The chemical problem at this site was to cover exposed hydrophobic side chains on a set of strands while accommodating the charged and polar groups around them. Our target was a DUF3244 domain-containing protein from Bacteroidaceae, and our binder an 88-residue miniprotein. Nothing was measured: every structure and every effect on binding came from a model.

Target sequence: MKKIFLLFMGLVLFSDYAFADKNIELKTNESPVSVSQNQIPINATQSSTAIDILFLKGAVYKVIVTGAEGIVYQNEITVKTFDTVIIDISQYKSGNYNIYFYDKEGNEITGDFVL

Starting binder: GELKYYEIEFEVNIDGKIYRFVGEGESYDDDIPSILFNFNPSPDEKEELPEELRDIFEEAGGSLLDLVLKLLEKFPDAKIRIYKKELN

At the start, the binder's second helix and fourth strand met the target's F82, L54 and nearby polar residues. Each candidate was built on the best design so far, the reference, and compared with it.

## Candidate 1

The predicted verdict on P33N/S34D was improved binding. In this binder loop, N33 only grazed the target's F82, as proline had, and position 34 stayed free of lasting contacts. The binder shifted, and its I32 left the target's T81. Replacing proline may have relaxed the loop, but the contacts did not explain the gain. This became the reference.

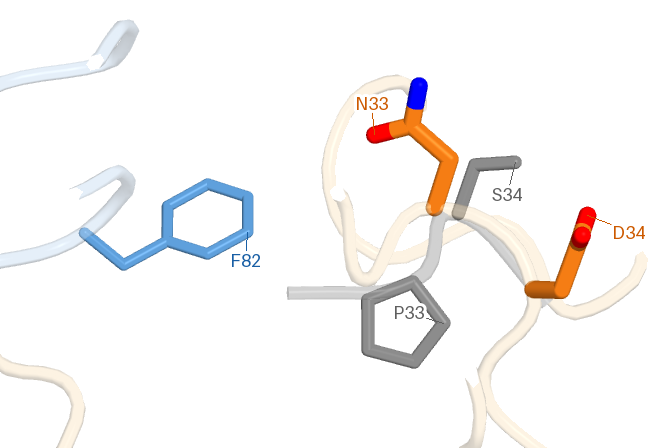
P33N/S34D near target F82, with the old binder laid onto the new pose, old side chains gray, new ones orange and target residues blue. These views use one predicted model apiece and draw its polar contacts as dashes; the discussion ignores those that don't recur across predictions.

## Candidate 2

With I32E/D77N, predicted binding went up. Loop residue 32 gave up packing against the target's F82 and merely brushed its T81, while the binder moved and its I35 settled onto F82. In another loop, N77 kept aspartate's contact with the target's K22 and hydrogen bond to the N23 backbone. Losing a negative charge near the target's D21 may have helped, though neither substitution was tested alone. Both were carried forward.

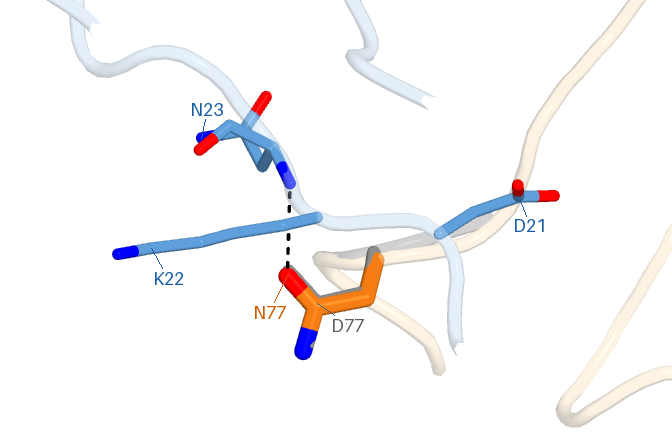
D77N beside target D21, K22 and N23.

## Candidate 3

The L65N/A78S variant's predicted engagement with the target faded sharply. On the second helix, L65 had packed against the target's F82; asparagine only skimmed that ring and the target's L56. The binder's V68 gained contact with F82, but I35 lost it. Loop residue 78 remained marginal to the target's N43 and T45. A polar amide was plausibly a poor cover for an aromatic ring, and the reference stood.

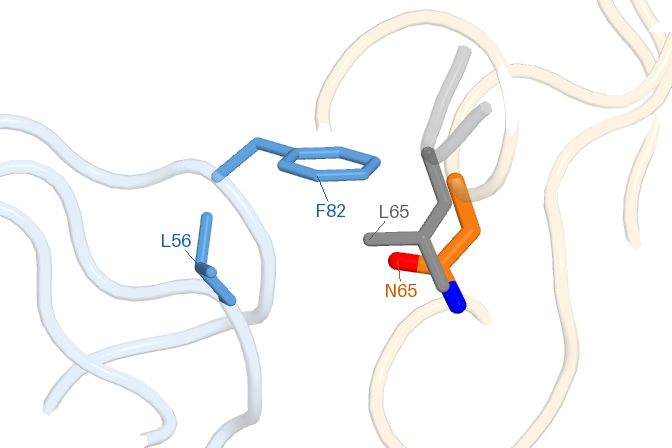
L65N with target L56 and F82.

## Candidate 4

Upon I35A/E45D/L65N, the modelled complex formed far less readily. Loop residue 35 lost the target's F82, helix residue 65 scarcely reached it, and loop residue 45 stayed off the interface. The binder's V68 met the ring, but its D31 lost a backbone hydrogen bond to the target's T81, and its K79 lost packing against the target's D21 and T45. Thinning the hydrophobic cover probably hurt, and we kept the reference.

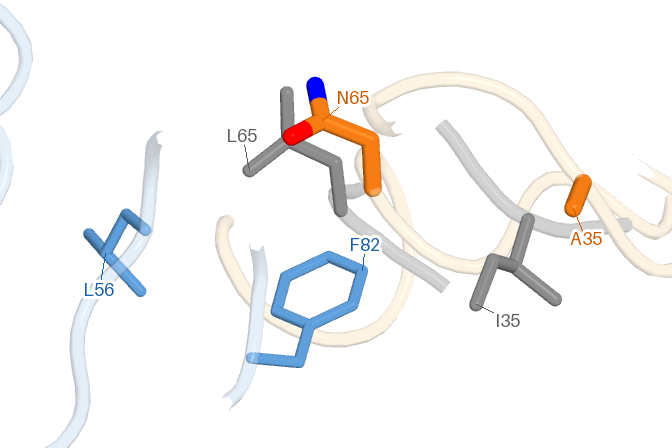
L65N and I35A with target L56 and F82.

## Candidate 5

For G25A/N38S, the computed verdict was greatly reduced binding. These positions, on the second and third strands, had made no steady target contacts. In a shifted pose they brushed the target's hydrophobic stretch from F5 to F8, and the binder's D31 lost its bond to the target's T81. The substitutions may have disturbed the binder's own sheet, though the contacts left the cause unclear. Neither was kept.

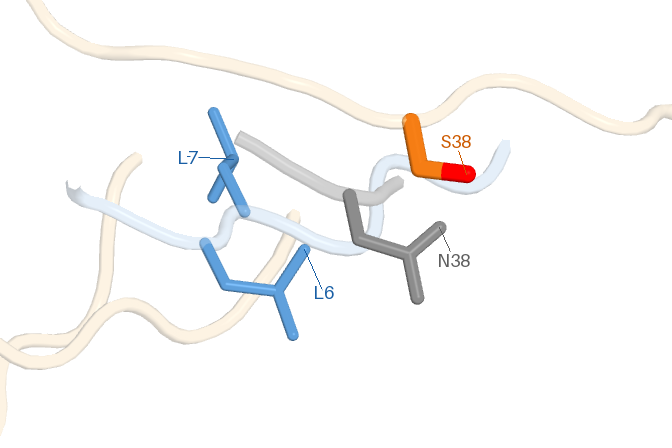
N38S near target L6 and L7, with the old binder laid onto the new pose.

## Candidate 6

With L72Y/R81H/K84L, predicted binding rose. On the second helix, leucine had rested on the target's Q37 and N43; tyrosine covered N43 and L54, suiting a border between polar and hydrophobic surface. On the fourth strand, H81 exchanged arginine's salt bridge with the target's D52 for a hydrogen bond, and packed against D52 and T84.

Further along, L84 gave up lysine's hydrogen bond to the target's T81 backbone. As the pose shifted, the binder's N33 gained a bond to T81 and D31 lost one. Closer packing may have helped, but no substitution could claim the credit alone. All three entered the reference.

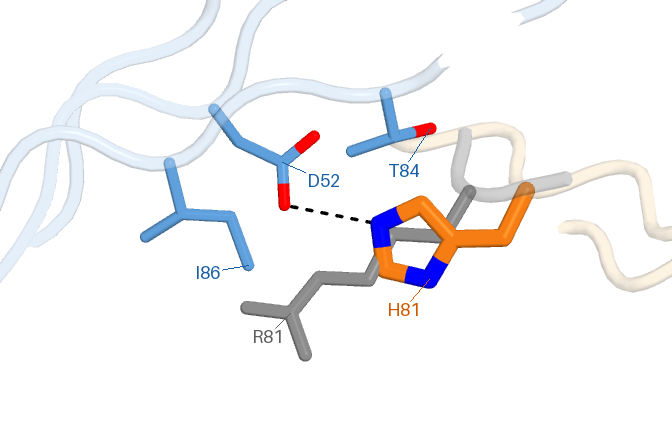
R81H with target D52, T84 and I86.

## Candidate 7

The S42N/L65N/K70R variant's engagement likely weakened, according to the model. Loop residue 42 and helix residue 70 had no steady contacts before or after. N65 still packed on the target's F82 but lost L56, and the displaced binder's K79 left the target's T45. Keeping contact with the ring was apparently not enough, and the candidate was dropped.

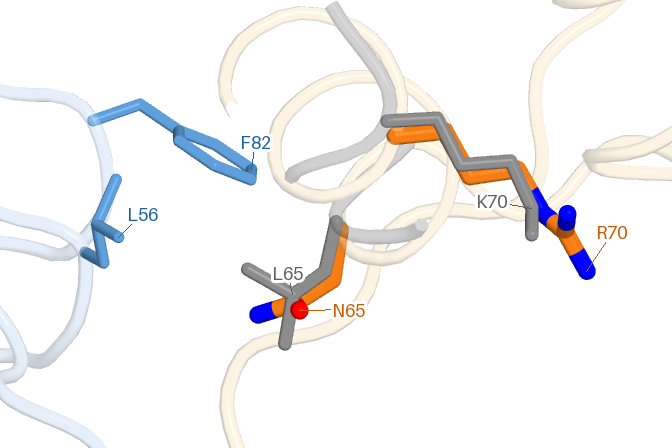
L65N and K70R with target L56 and F82.

## Candidate 8

Upon P43E/L65N/L69V, the complex was predicted to form much less readily. N65 made only glancing contacts where leucine had covered the target's L56 and F82. Along the helix, residue 69 went from grazing L56 to packing on the target's Q39, while loop residue 43 stayed uninvolved. The binder shifted, its E45 meeting the target's F8 and its K79 leaving the target's T45. Lost hydrophobic packing was again a plausible cause, and the reference held.

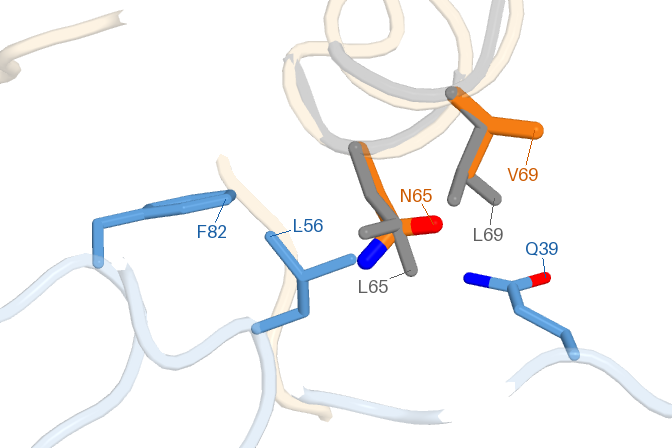
L65N/L69V with target Q39, L56 and F82, the old binder laid onto the new pose.

## Candidate 9

The modelled verdict on L65N/Y72L was reduced binding. Both helix positions withdrew from hydrophobic partners: residue 65 lost the target's L56 and most of its hold on F82, and residue 72 traded the target's L54 for Q37 while keeping N43. The binder's V68 reached F82, apparently without compensating. We retained the reference.

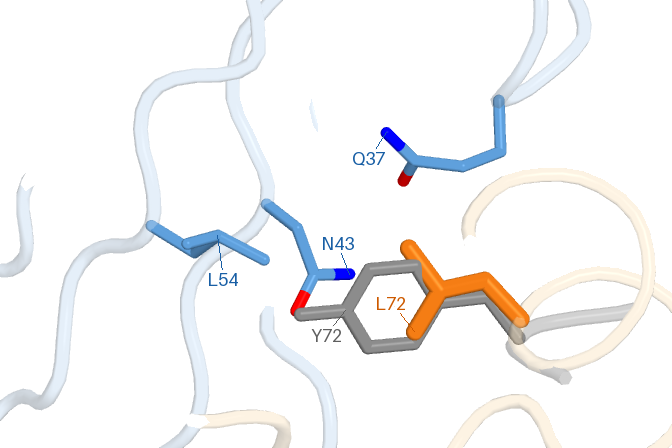
Y72L with target Q37, N43 and L54.

## Candidate 10

With K46V/E47S, predicted binding stayed about level. Neither loop position held a steady target contact before or after, which probably explained the tolerance. The pose moved and the binder's K79 left the target's T45, at no evident cost. The reference did not change.

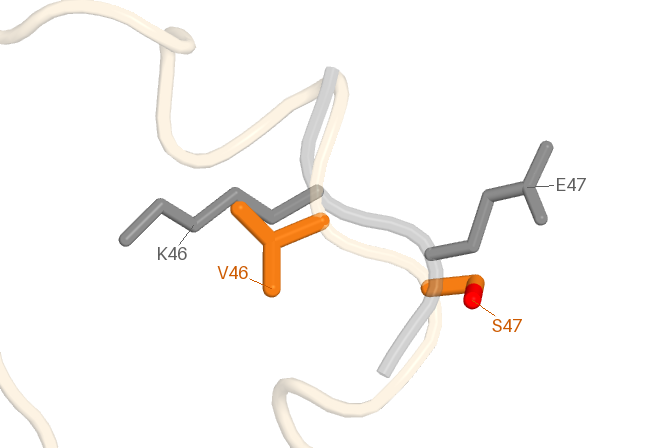
K46V/E47S, with no target residue close enough to be drawn.

## Candidate 11

The Y72L/A78S variant's computed engagement remained roughly steady. L72 kept the target's N43 but lost L54, and the binder's L65 slipped off the target's L56. S78 preserved alanine's hydrogen bond to the target's T45, as one might expect of a bond made through the backbone. The pair was not adopted, but its tolerance pointed to L65N as the likely liability in candidates 3 and 9.

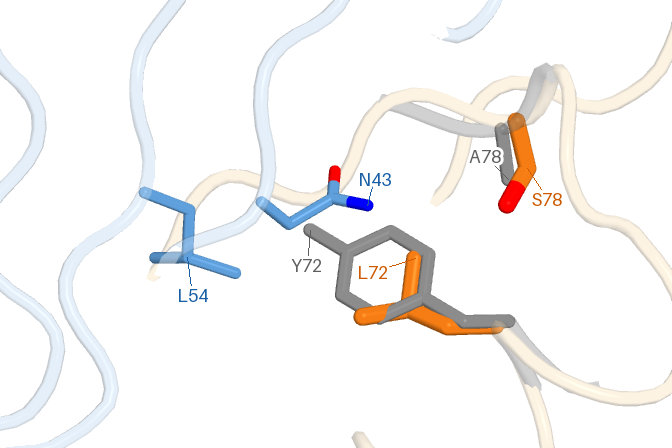
Y72L/A78S with target N43 and L54.

## Candidate 12

Upon L64G/I80F, the modelled complex formed far less readily. Glycine removed the helix side chain that had packed on the target's F82, and may also have destabilized the helix. On the fourth strand, F80 met the target's L54 as isoleucine had. The binder rearranged: I35 and L65 left F82, I8 arrived there, and N33 switched from the target's T81 to G58. Disruption around F82 seemed a likely cause, although the bulkier F80 could have contributed. Both were discarded.

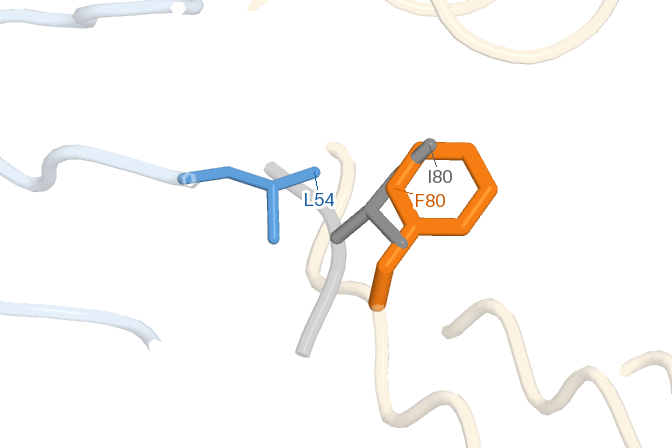
I80F against target L54.

## Candidate 13

The predicted verdict on V68L/Y72T was much weaker binding. On the helix, L68 packed against the target's L56 and F82, which valine had only grazed, while T72 kept the target's N43 and lost L54. The binder's P76 gained the target's N23, and its K79 lost the target's T45. Since losing L54 had been tolerated in candidate 11, crowding by L68 or threonine's poor fit to a helix were possible explanations. The reference stayed.

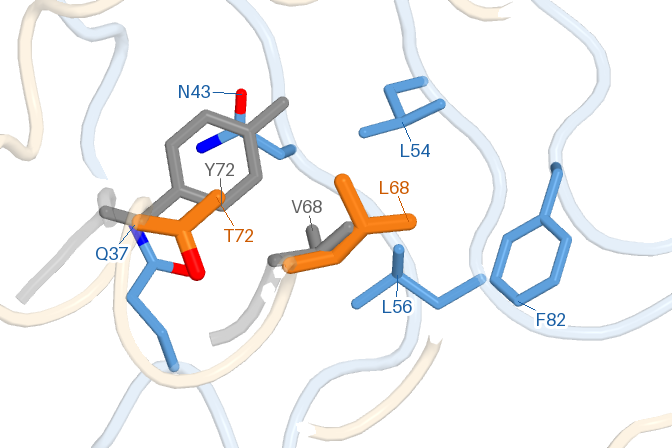
V68L/Y72T with target Q37, N43, L54, L56 and F82.

## Candidate 14

With N33Y/A78Q, predicted binding fell steeply. Y33 abandoned asparagine's hydrogen bond to the target's T81 and lay against its K57. Q78 lost the backbone bond to the target's T45, and the shifted binder's L65 lost the target's L56. Larger side chains in these loops may have pushed the binder out of position. Neither was carried forward.

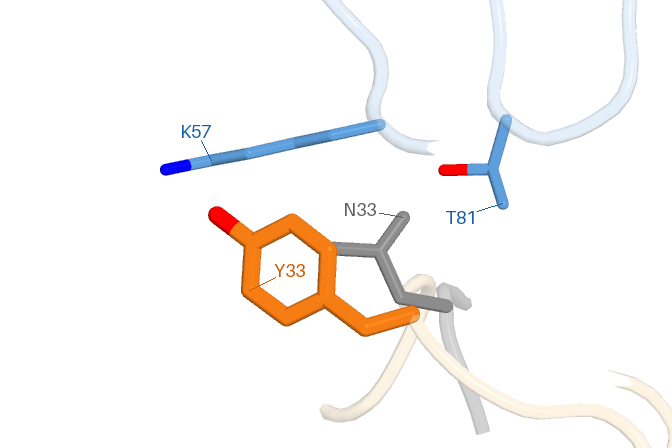
N33Y with target K57 and T81, the old binder laid onto the new pose.

## Candidate 15

The N33H/L64M variant's engagement was predicted to hold about steady. H33 lost the hydrogen bond to the target's T81, suggesting that this bond was dispensable. M64 packed on the target's F82 as leucine had, although the binder's L65 left the target's L56. Methionine apparently supplied enough hydrophobic bulk, but the reference was not displaced.

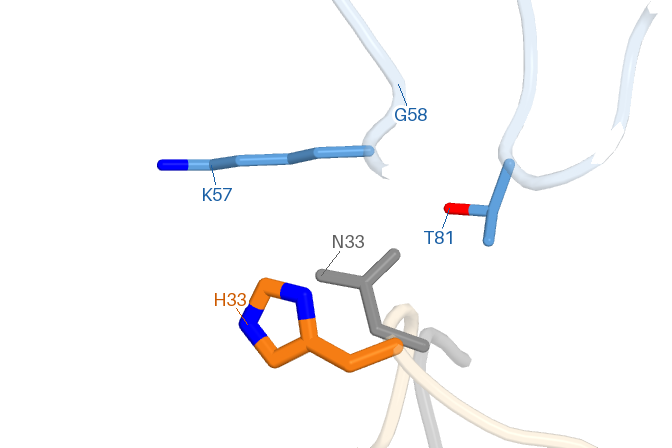
N33H with target K57, G58 and T81.

## Candidate 16

Upon E7N/L65N/Y72L, the computed complex formed less readily. Residue 7, on the first strand, stayed off the interface. As in candidate 9, N65 lost the target's L56 and only skimmed F82, L72 traded the target's L54 for Q37, and V68 met F82. The binder's N33 also lost its bond to the target's T81. The polar residue at 65 was again the likely culprit, and the candidate was set aside.

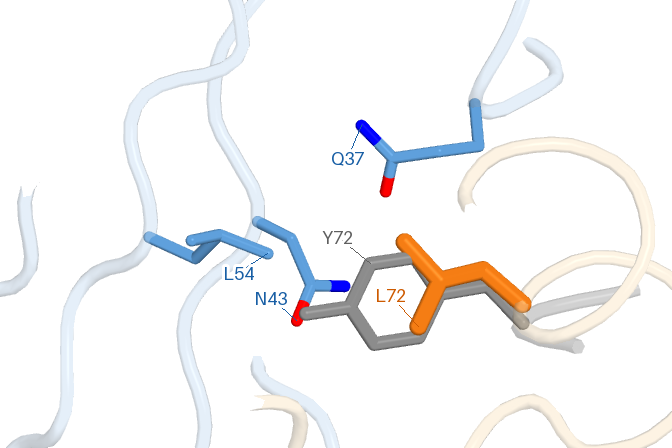
Y72L with target Q37, N43 and L54.

## What the predictions favored

The best design was candidate 6, carrying I32E/P33N/S34D/L72Y/D77N/R81H/K84L. Its predicted binding was far better than the starting binder's, and its interface was modelled with confidence.

Final binder: GELKYYEIEFEVNIDGKIYRFVGEGESYDDDENDILFNFNPSPDEKEELPEELRDIFEEAGGSLLDLVLKLYEKFPNAKIHIYLKELN

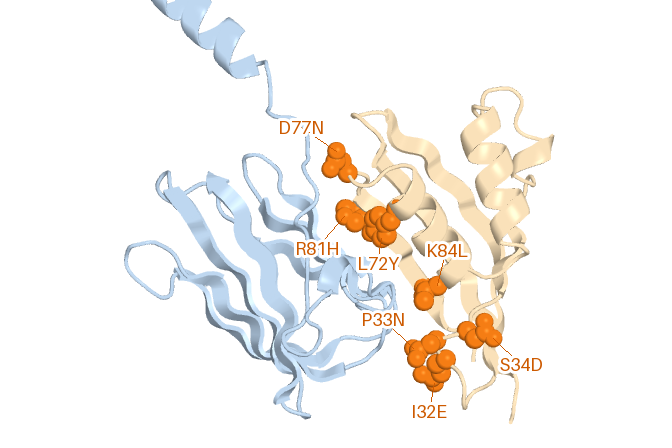
The whole final complex, with the target pale blue, the binder pale orange and side chains that differ from the start as orange spheres.

The predictions favored hydrophobic cover for the target's F82, supplied by the binder's I35, L64, L65 and I82, with L65 also reaching the target's L56. Methionine appeared acceptable at 64. The binder's I80 and Y72 covered the target's L54, though leucine at 72 was tolerated.

Around that core, the favored design was polar. Its N77 bonded to the target's N23 backbone, a small residue at 78 bonded through its backbone to the target's T45, K79 formed a salt bridge with the target's D21, and H81 hydrogen-bonded to the target's D52.

The clearest thing to avoid was asparagine at 65, since every candidate carrying it had weaker predicted binding. With less certainty, because the substitutions came in groups, the predictions also disfavored stripping side chains from 35 or 64, pairing L68 with T72, pairing Y33 with Q78, and altering strand positions 25 and 38 together.